# Antibody Fv variants against prefoldin subunit beta

The target was prefoldin subunit beta from Pyrococcus horikoshii: MQNIPPQVQAMLGQLDTYQQQLQLVIQQKQKVQADLNEAKKALEEIETLPDDAQIYKTVGTLIVKTTKEKAVQELKEKIETLEVRLNALNRQEQKINEKVKELTQKIQAALRPPTAG

The starting Fv, numbered sequentially along each chain (H: heavy, L: light): VH: EVQLVQSGAEVKKPGESLKISCKGSGYKFTKYRDGWVRQMPGKGLEWMGIISPDFSFIRYSPSFQGQVTISADKSITTAYLQWSSLKASDTAMYYCARVDFSIDGYGIHLWGQGTLVTVSS VL: DIVMTQTPLSSPVTLGQPASISCRSSQSLSHVYGERFLSWLQQRPGQPPRLLIYEADELESGVPDRFSGSGAGTDFTLKISRVEAEDVGVYYCMQDLEPPLTFGGGTKVEIK

Here is the predicted structure of the unmutated complex.
């Protein structure tokens, strides 16, 4: 038999939802960070090559010839996009953490007995 | 005070070159990206491009690729927009913009006052 | 390129009454975990644009709270709860999900 008020039960449900969202955001951050590190490493490697180096990229199932200039431009654009994505995920993580903290405090206050004079 | 101050209005003839400037002050210039936005008379806003903080990478809107040059000079904390040969269709107001990826991705939180460029025969 | 469609083109409003501006994008500006790549700008007559709202509903510092934003996916709304004389100008939505950044065509708010 549960003695938890219905409003607290609803808040506990919300807290669980926010905590699940937080885990998903953290997982996405790790993926984006890994992709960012990979792109930065690729850029470092390609910049050491001669300007006329033969460079190939994968487009779906095809291997297509490109130039160092085009590859560098594409990598820099990818790195920029990933940095924007990572920063956005960091802001979302912070927002969710703040909501979790606020909701936890509300649940604790709602379960606290009234102060007797 | 944090601000972007642009160079003054320009009146030019077709075929002339032009370089307009945007001086940032009150903040660390190399922490942010600088961008440019065009507004033709009586029209809306058009994003022209953005330059990376280390000035090594410029991303142009396809509509402006090859039409203008974006650059910057760290030593005087100034970004530039440049034409090698102006056309009458370049007549517009040009705004510089400061972008901070840590706050809002490509969003523009700080704008210059604008530089009016008039190109006529 | 992401196409931004803004309605209405003109919004004449009586002082003290609300105004509402709609913006629709050709693709979603929302990411899975709630990030929304949509800003609202105000351009008063003879002035540069000014940021009002970013991330669809975040109020920029110094902007009065009679301005509010809402929406997700491809549909976004800017509301002014009580229009004041200083609110006259053109309002633009802007997507900042990916370059090239693109703007709505603008909505002129004026006092009738």
């Amino acid at each position: 038999m549960q003695n938890i008020p219905p409003q607290v039960q609803a808040m506990l449900g919300q807290l669980d939802t926010y905590q699940q969202q937080l885990q998903l955001v953290i997982q996405q951050k790790q993926k984006v960070q890994a992709d960012l590190n990979e792109a930065k490493k690729a850029l470092e490697e390609i910049e050491t090559l001669p300007d006329d180096a033969q460079i190939y990229k994968t487009v779906g199932t095809l291997i297509v010839k490109t130039t160092k200039e085009k590859a560098v431009q594409e990598l820099k654009e990818k790195i920029e996009t990933l940095e924007v994505r990572l920063n956005a995920l960091n802001r979302q993580e912070q927002k969710i953490n703040e909501k979790v903290k606020e909701l936890t405090q509300k649940i604790q206050a709602a379960l606290r007995p009234p102060t007797a004079g | 005070e944090v601000q972007l101050v642009q160079s003054g209005a320009e009146v030019k003839k077709p075929g002339e070159s032009l370089k307009i400037s945007c001086k940032g002050s009150g903040y660390k210039f190399t922490k942010y990206r600088d961008g440019w936005v065009r507004q033709m008379p009586g029209k809306g806003l058009e994003w022209m491009g953005i330059i990376s903080p280390d000035f090594s990478f410029i991303r142009y809107s396809p509509s402006f690729q090859g039409q203008v040059t974006i650059s910057a000079d760290k030593s005087i904390t100034t970004a530039y927009l440049q034409w090698s040969s102006l056309k009458a269709s370049d007549t517009a107001m040009y705004y510089c913009a400061r972008v901070d990826f840590s706050i809002d991705g490509y969003g523009i939180h700080l704008w210059g006052q604008g530089t009016l460029v008039t190109v006529s025969s | 390129d992401i196409v931004m469609t803004q309605t209405p083109l003109s919004s004449p409003v009586t002082l003290g009454q609300p105004a509402s501006i709609s913006c629709r994008s050709s693709q979603s500006l929302s990411h899975v975990y709630g990030e929304r790549f949509l800003s609202w700008l105000q351009q008063r007559p003879g002035q540069p644009p000014r940021l009002l709202i970013y991330e669809a509903d975040e109020l920029e510092s110094g902007v009065p709270d009679r301005f509010s934003g809402s929406g997700a996916g491809t549909d976004f709304t800017l509301k002014i709860s009580r229009v004041e004389a200083e609110d006259v100008g053109v309002y633009y939505c802007m997507q900042d999900l990916e370059p090239p950044l693109t703007f709505g065509g603008g909505t002129k708010v004026e006092i009738k």

All structures and binding outcomes here were computed, with no affinity measurements behind them.

## Variant 1: H:Y106K and L:G34V

H:Tyr106 in CDR-H3 hydrogen-bonded to target Glu80 and lay against Glu80 and Val84, while L:Gly34 in CDR-L1 grazed target Gln92. Predicted affinity was far lower than for the starting design.

No reliable binding mode emerged. Losing the tyrosine's ring and hydroxyl was a plausible cause, though neither mutation was tested alone.

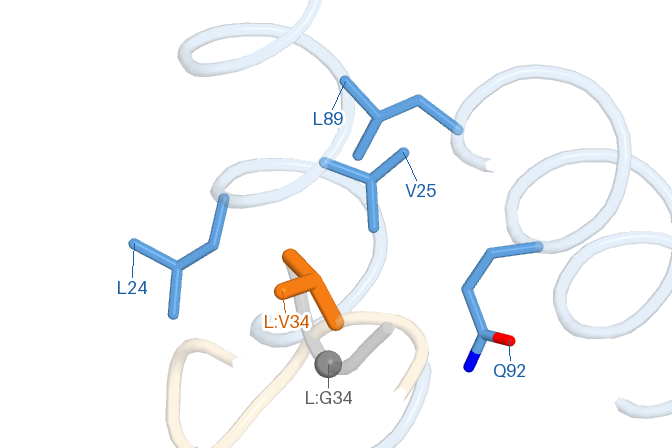
L:G34V near target Leu24, Val25, Leu89 and Gln92, with the old residue gray, the new one orange and the target blue. Dashes in these pictures mark polar contacts in a single prediction; the text follows the consensus of the predictions, so the two can differ.

## Variant 2: L:Y33R, L:F37M and L:E58Q

L:Tyr33 rested on target Leu24, Val25 and Gln28 and made a backbone hydrogen bond to Gln92. L:Phe37 brushed target Val84 and Ala88, and L:Glu58 in CDR-L2 formed a salt bridge with target Lys95. The variant scored far below the parent.

The complex could not be modelled with confidence. Arginine probably suited the nonpolar Leu24/Val25 patch poorly, but the other mutations may also have hurt.

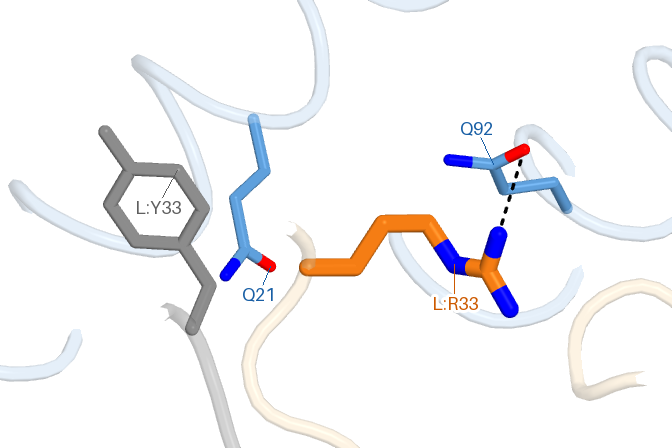
L:Y33R with target Gln21 and Gln92.

## Variant 3: H:F101I

H:Phe101 in CDR-H3 covered target Glu80 and Val84, with backbone hydrogen bonds to Asn87 and Arg91. Predicted affinity was essentially unchanged, and the parent stayed.

Isoleucine kept the Val84 contact and the Asn87 bond, while CDR-H2 contacts rearranged nearby. An aromatic ring apparently was not required here.

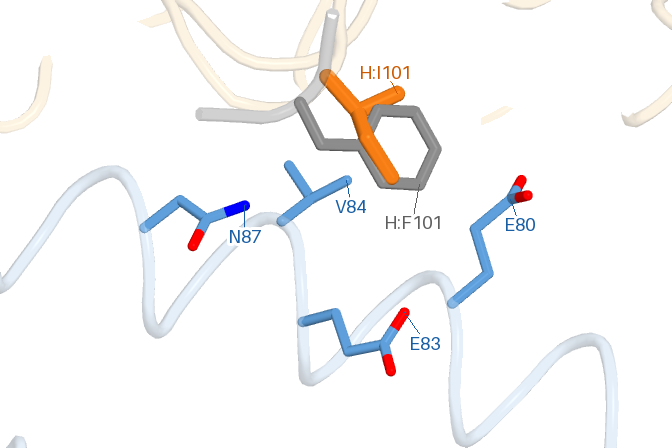
H:F101I beside target Glu80, Glu83, Val84 and Asn87.

## Variant 4: L:G34F

L:Gly34 had only a glancing contact with target Gln92. With phenylalanine there, the variant scored above the parent and replaced it.

The ring found no steady partner in this model. L:Phe37 settled onto target Ala88, and L:Tyr33 lost its backbone bond to target Gln92. These contacts did not clearly explain the gain, although replacing a flexible glycine may have reshaped the loop.

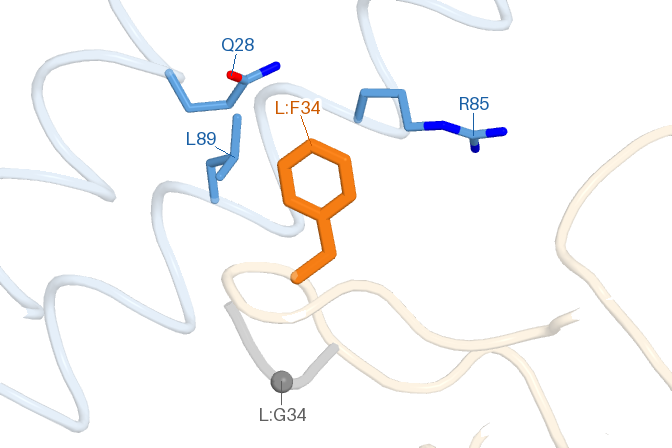
L:G34F with target Gln28, Arg85 and Leu89.

## Variant 5: H:F101I, H:D104G and L:V32Y

In the new parent, H:Phe101 contacted target Glu80 and Val84 and made a backbone bond to Arg91. H:Asp104 skimmed that arginine, and L:Val32 had no stable target contact. Together the mutations were predicted to strengthen binding, and all three were carried forward.

L:Tyr32 spread across target Arg85, Ala88 and Leu89, with a backbone bond to Gln92. H:Ile101 held target Val84 and Asn87, and H:Gly104 lightly touched the same helix. CDR-H3 traded backbone bonds to target Arg91 for packing through H:Ile103. The tyrosine's added coverage was a likely contributor, but it was not isolated.

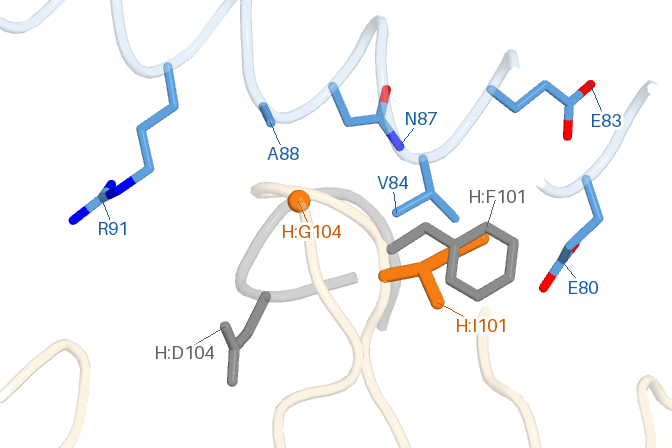
H:F101I and H:D104G along target Glu80, Val84, Asn87, Ala88 and Arg91.

## Variant 6: H:S102N and H:Y106N

H:Ser102 just reached target Asn87, and H:Tyr106 sat on target Val84. The double mutant scored far below the parent.

Its placement on the target was uncertain. As in variant 1, a polar, nonaromatic residue had replaced H:Tyr106, suggesting that the ring mattered, though both variants carried a second mutation.

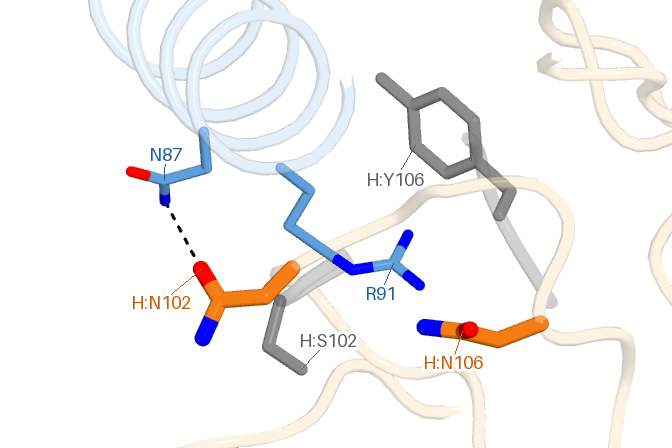
H:Y106N and H:S102N with target Asn87 and Arg91.

## Variant 7: H:F57E and L:Y32F

H:Phe57 in CDR-H2 leaned on target Glu77 and Glu80. L:Tyr32 contacted target Arg85, Ala88, Leu89 and Gln92. The variant scored about level with the parent and was not kept.

H:Glu57 lay against target Lys76 and Glu80 and hydrogen-bonded to the Glu77 backbone, perhaps offsetting repulsion from Glu80. L:Phe32 touched target Gln28, Arg85 and Leu89, so the tyrosine hydroxyl looked dispensable.

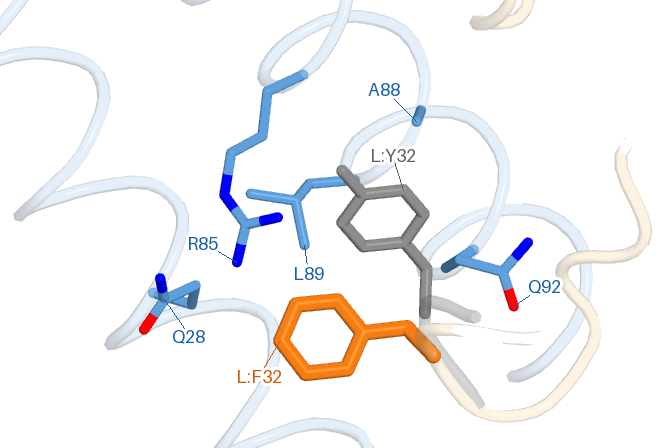
L:Y32F among target Gln28, Arg85, Ala88, Leu89 and Gln92.

## Variant 8: H:I58Y, H:I103V and L:Y33H

H:Ile58 grazed target Gln73, H:Ile103 rested on target Arg91, and L:Tyr33 covered target Leu24, Val25 and Gln92. This combination was predicted to weaken binding.

H:Tyr58 met Gln73 more fully and H:Val103 retained Arg91, but L:His33 hardly reached the tyrosine's partners. A smaller, more polar ring on that largely nonpolar patch was the likeliest cost, consistent with variant 2.

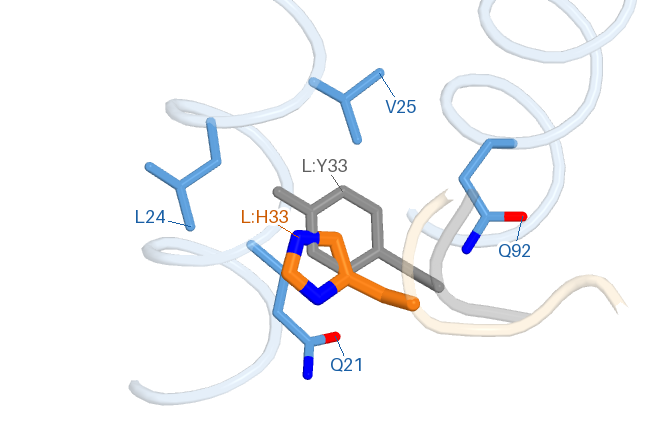
L:Y33H facing target Gln21, Leu24, Val25 and Gln92.

## Variant 9: H:F55S, H:F57L and L:E35L

H:Phe55 had no persistent target contact, H:Phe57 lay on target Glu77 and Glu80, and L:Glu35 formed salt bridges with target Arg91 and Lys95. Predicted affinity hardly moved, so the parent remained.

H:Leu57 added target Lys76, and L:Leu35 met target Ala88, Leu89 and Gln92. H:Ser55 stayed unengaged, while H:Ile103 lost its packing against target Arg91. New nonpolar contact may have balanced the losses.

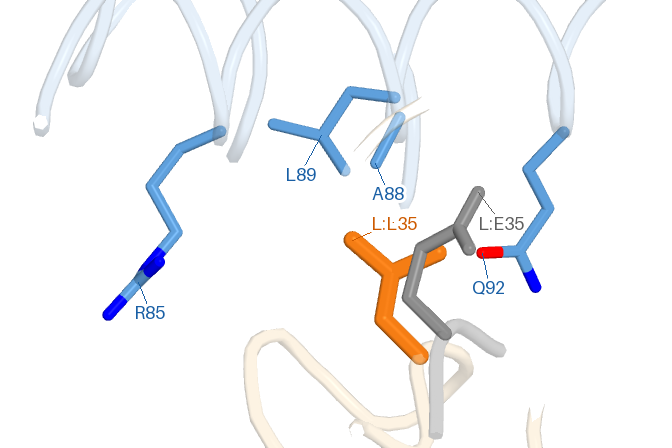
L:E35L near target Arg85, Ala88, Leu89 and Gln92.

## Variant 10: H:S56D, H:S102T and H:G104T

The original residues touched the target only lightly: H:Ser56 at Lys76, H:Ser102 at Asn87, and H:Gly104 at Val84, Asn87 and Ala88. Predicted affinity came out lower.

H:Asp56 gained a backbone bond to target Lys76, and both threonines made only marginal contact. Elsewhere, L:Tyr33 lost target Gln92, and L:Phe34 lost a contact it had by then made with target Tyr18. A branched residue replacing H:Gly104 may have shifted the fit.

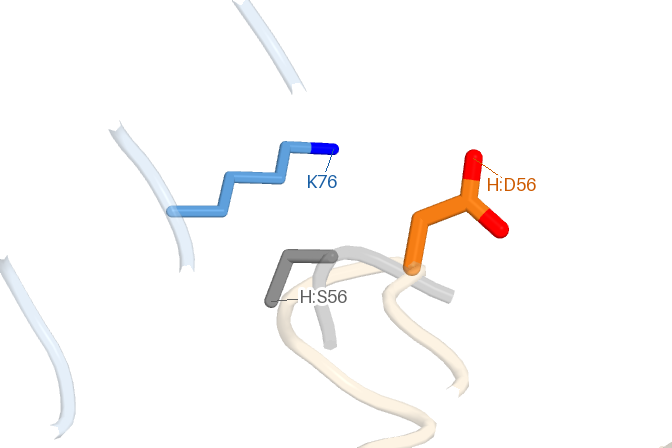
H:S56D next to target Lys76.

## Variant 11: H:I101L, H:G104M and L:E35M

H:Ile101 engaged target Val84 and Asn87, H:Gly104 skimmed that helix, and L:Glu35 paired with target Arg91 and Lys95. The result scored below the parent.

H:Leu101 kept its predecessor's contacts and added target Glu80. H:Met104 reached target Ala88, and L:Met35 lay on target Arg91 and Gln92. However, H:Ile103 came off Arg91 and L:Tyr33 off Gln92. As in variant 10, bulk in place of H:Gly104 may have displaced neighboring contacts.

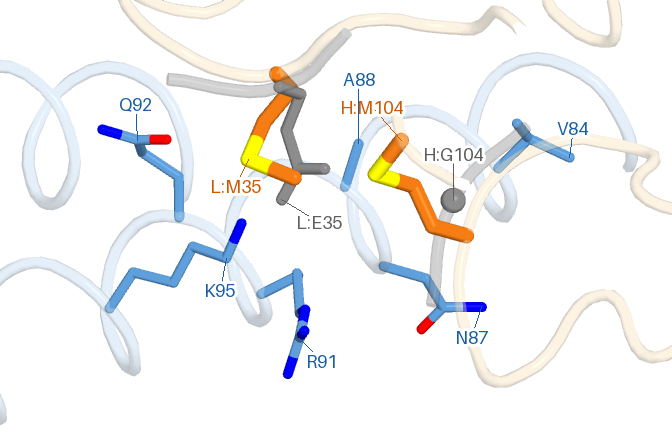
L:E35M and H:G104M with target Val84, Ala88, Arg91, Gln92 and Lys95.

## Variant 12: H:R33K, H:I103T and H:G105Y

H:Arg33 in CDR-H1 made a salt bridge with target Glu80, H:Ile103 leaned on target Arg91, and H:Gly105 brushed target Val84. The mutations were predicted to weaken binding slightly.

H:Lys33 preserved the salt bridge. H:Thr103 made a backbone bond to target Arg91, and H:Tyr105 lay against that arginine as L:Glu35 lost its packing there. These near-even exchanges left no obvious cause for the small drop.

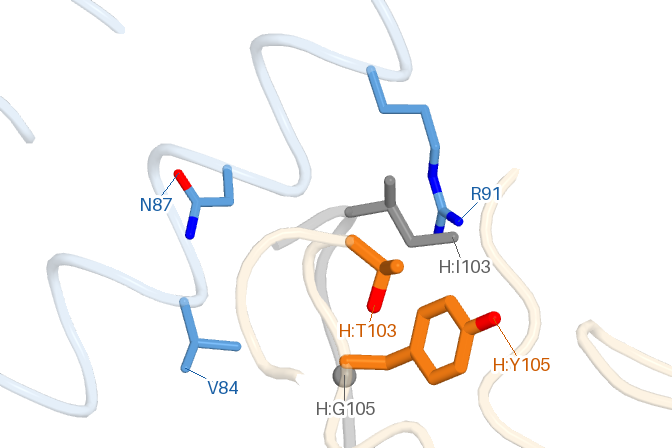
H:I103T and H:G105Y beside target Val84, Asn87 and Arg91.

## Variant 13: H:F57R, H:I101R and H:S102Q

H:Phe57 contacted target Glu77 and Glu80. H:Ile101 sat on target Val84 with a backbone bond to Asn87, which H:Ser102 also grazed. Predicted affinity was far lower than the parent's.

There was no dependable complex to inspect. Since H:Phe57 had tolerated glutamate and leucine substitutions, the stronger suspect was H:Arg101, which put a charge where a hydrophobic side chain had met target Val84.

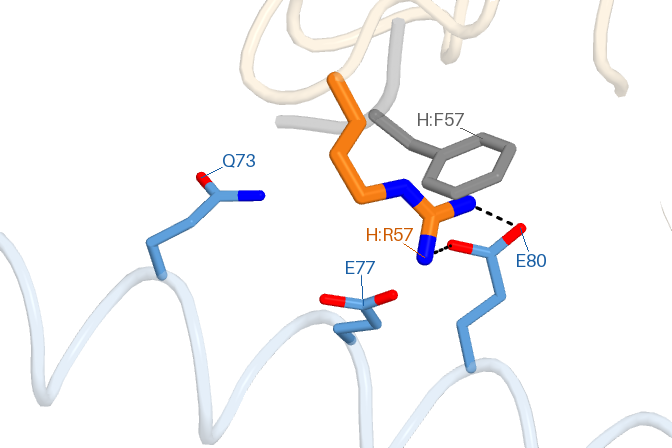
H:F57R with target Gln73, Glu77 and Glu80.

## Variant 14: H:F57L and L:E35L

H:Phe57 rested on target Glu77 and Glu80, while L:Glu35 bridged to target Arg91 and Lys95. The pair scored above the parent and was kept.

H:Leu57 spanned target Lys76, Glu77 and Glu80, and H:Arg59 regained contact with Glu77. L:Leu35 lay against target Ala88, Arg91 and Lys95. Both leucines probably suited the aliphatic stems of these charged residues. Variant 9 differed only by H:F55S, so that mutation apparently cancelled the benefit, perhaps through loop shape, as H:Phe55 had no steady target contact.

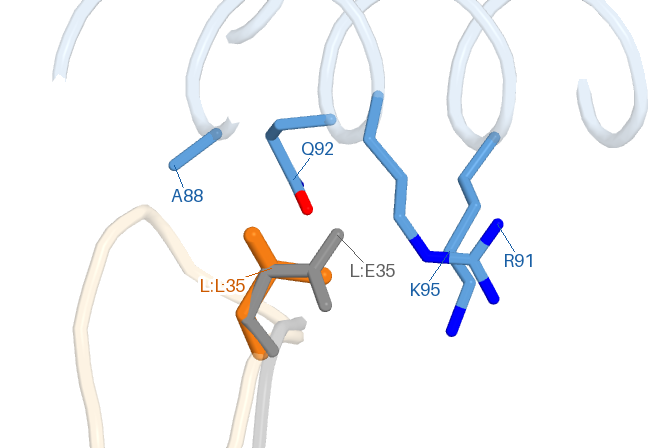
L:E35L among target Ala88, Arg91, Gln92 and Lys95.

## The resulting design and what the predictions favored

Variant 14 was the best overall, with a confidently modelled interface and far higher predicted affinity than the start. It carried H:F57L, H:F101I, H:D104G, L:V32Y, L:G34F and L:E35L.

Its sequence: VH: EVQLVQSGAEVKKPGESLKISCKGSGYKFTKYRDGWVRQMPGKGLEWMGIISPDFSLIRYSPSFQGQVTISADKSITTAYLQWSSLKASDTAMYYCARVDISIGGYGIHLWGQGTLVTVSS VL: DIVMTQTPLSSPVTLGQPASISCRSSQSLSHYYFLRFLSWLQQRPGQPPRLLIYEADELESGVPDRFSGSGAGTDFTLKISRVEAEDVGVYYCMQDLEPPLTFGGGTKVEIK

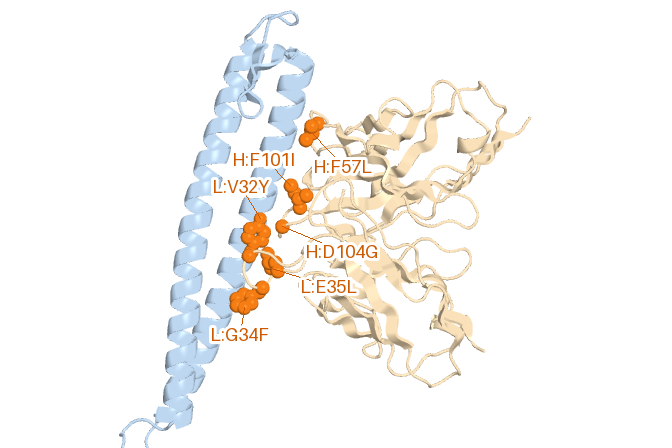
The whole final complex, with the target pale blue, the binder pale orange and side chains that differ from the start as orange spheres.

The predictions favored an aromatic, hydrophobic CDR-L1 across the target's helices. L:Tyr32 covered target Arg85, Ala88 and Leu89, with phenylalanine apparently acceptable, and L:Tyr33 covered target Leu24 and Val25. In the final model, L:Phe34 reached target Tyr18, Gln92, Ile96 and Lys99. L:Leu35 lay along target Arg91 and Lys95, while L:Glu55 paired with their charges.

On the heavy chain, they favored positive charges at H:33 and H:59 for target Glu80, leucine at H:57, and a hydrophobic H:101 alongside H:Tyr106 over target Val84. H:Ile103 supplied packing against target Arg91.

The changes to avoid, inferred mostly from combined mutations, were polar replacements for H:Tyr106 or L:Tyr33, arginine at H:101, bulk in place of H:Gly104, and serine at H:55.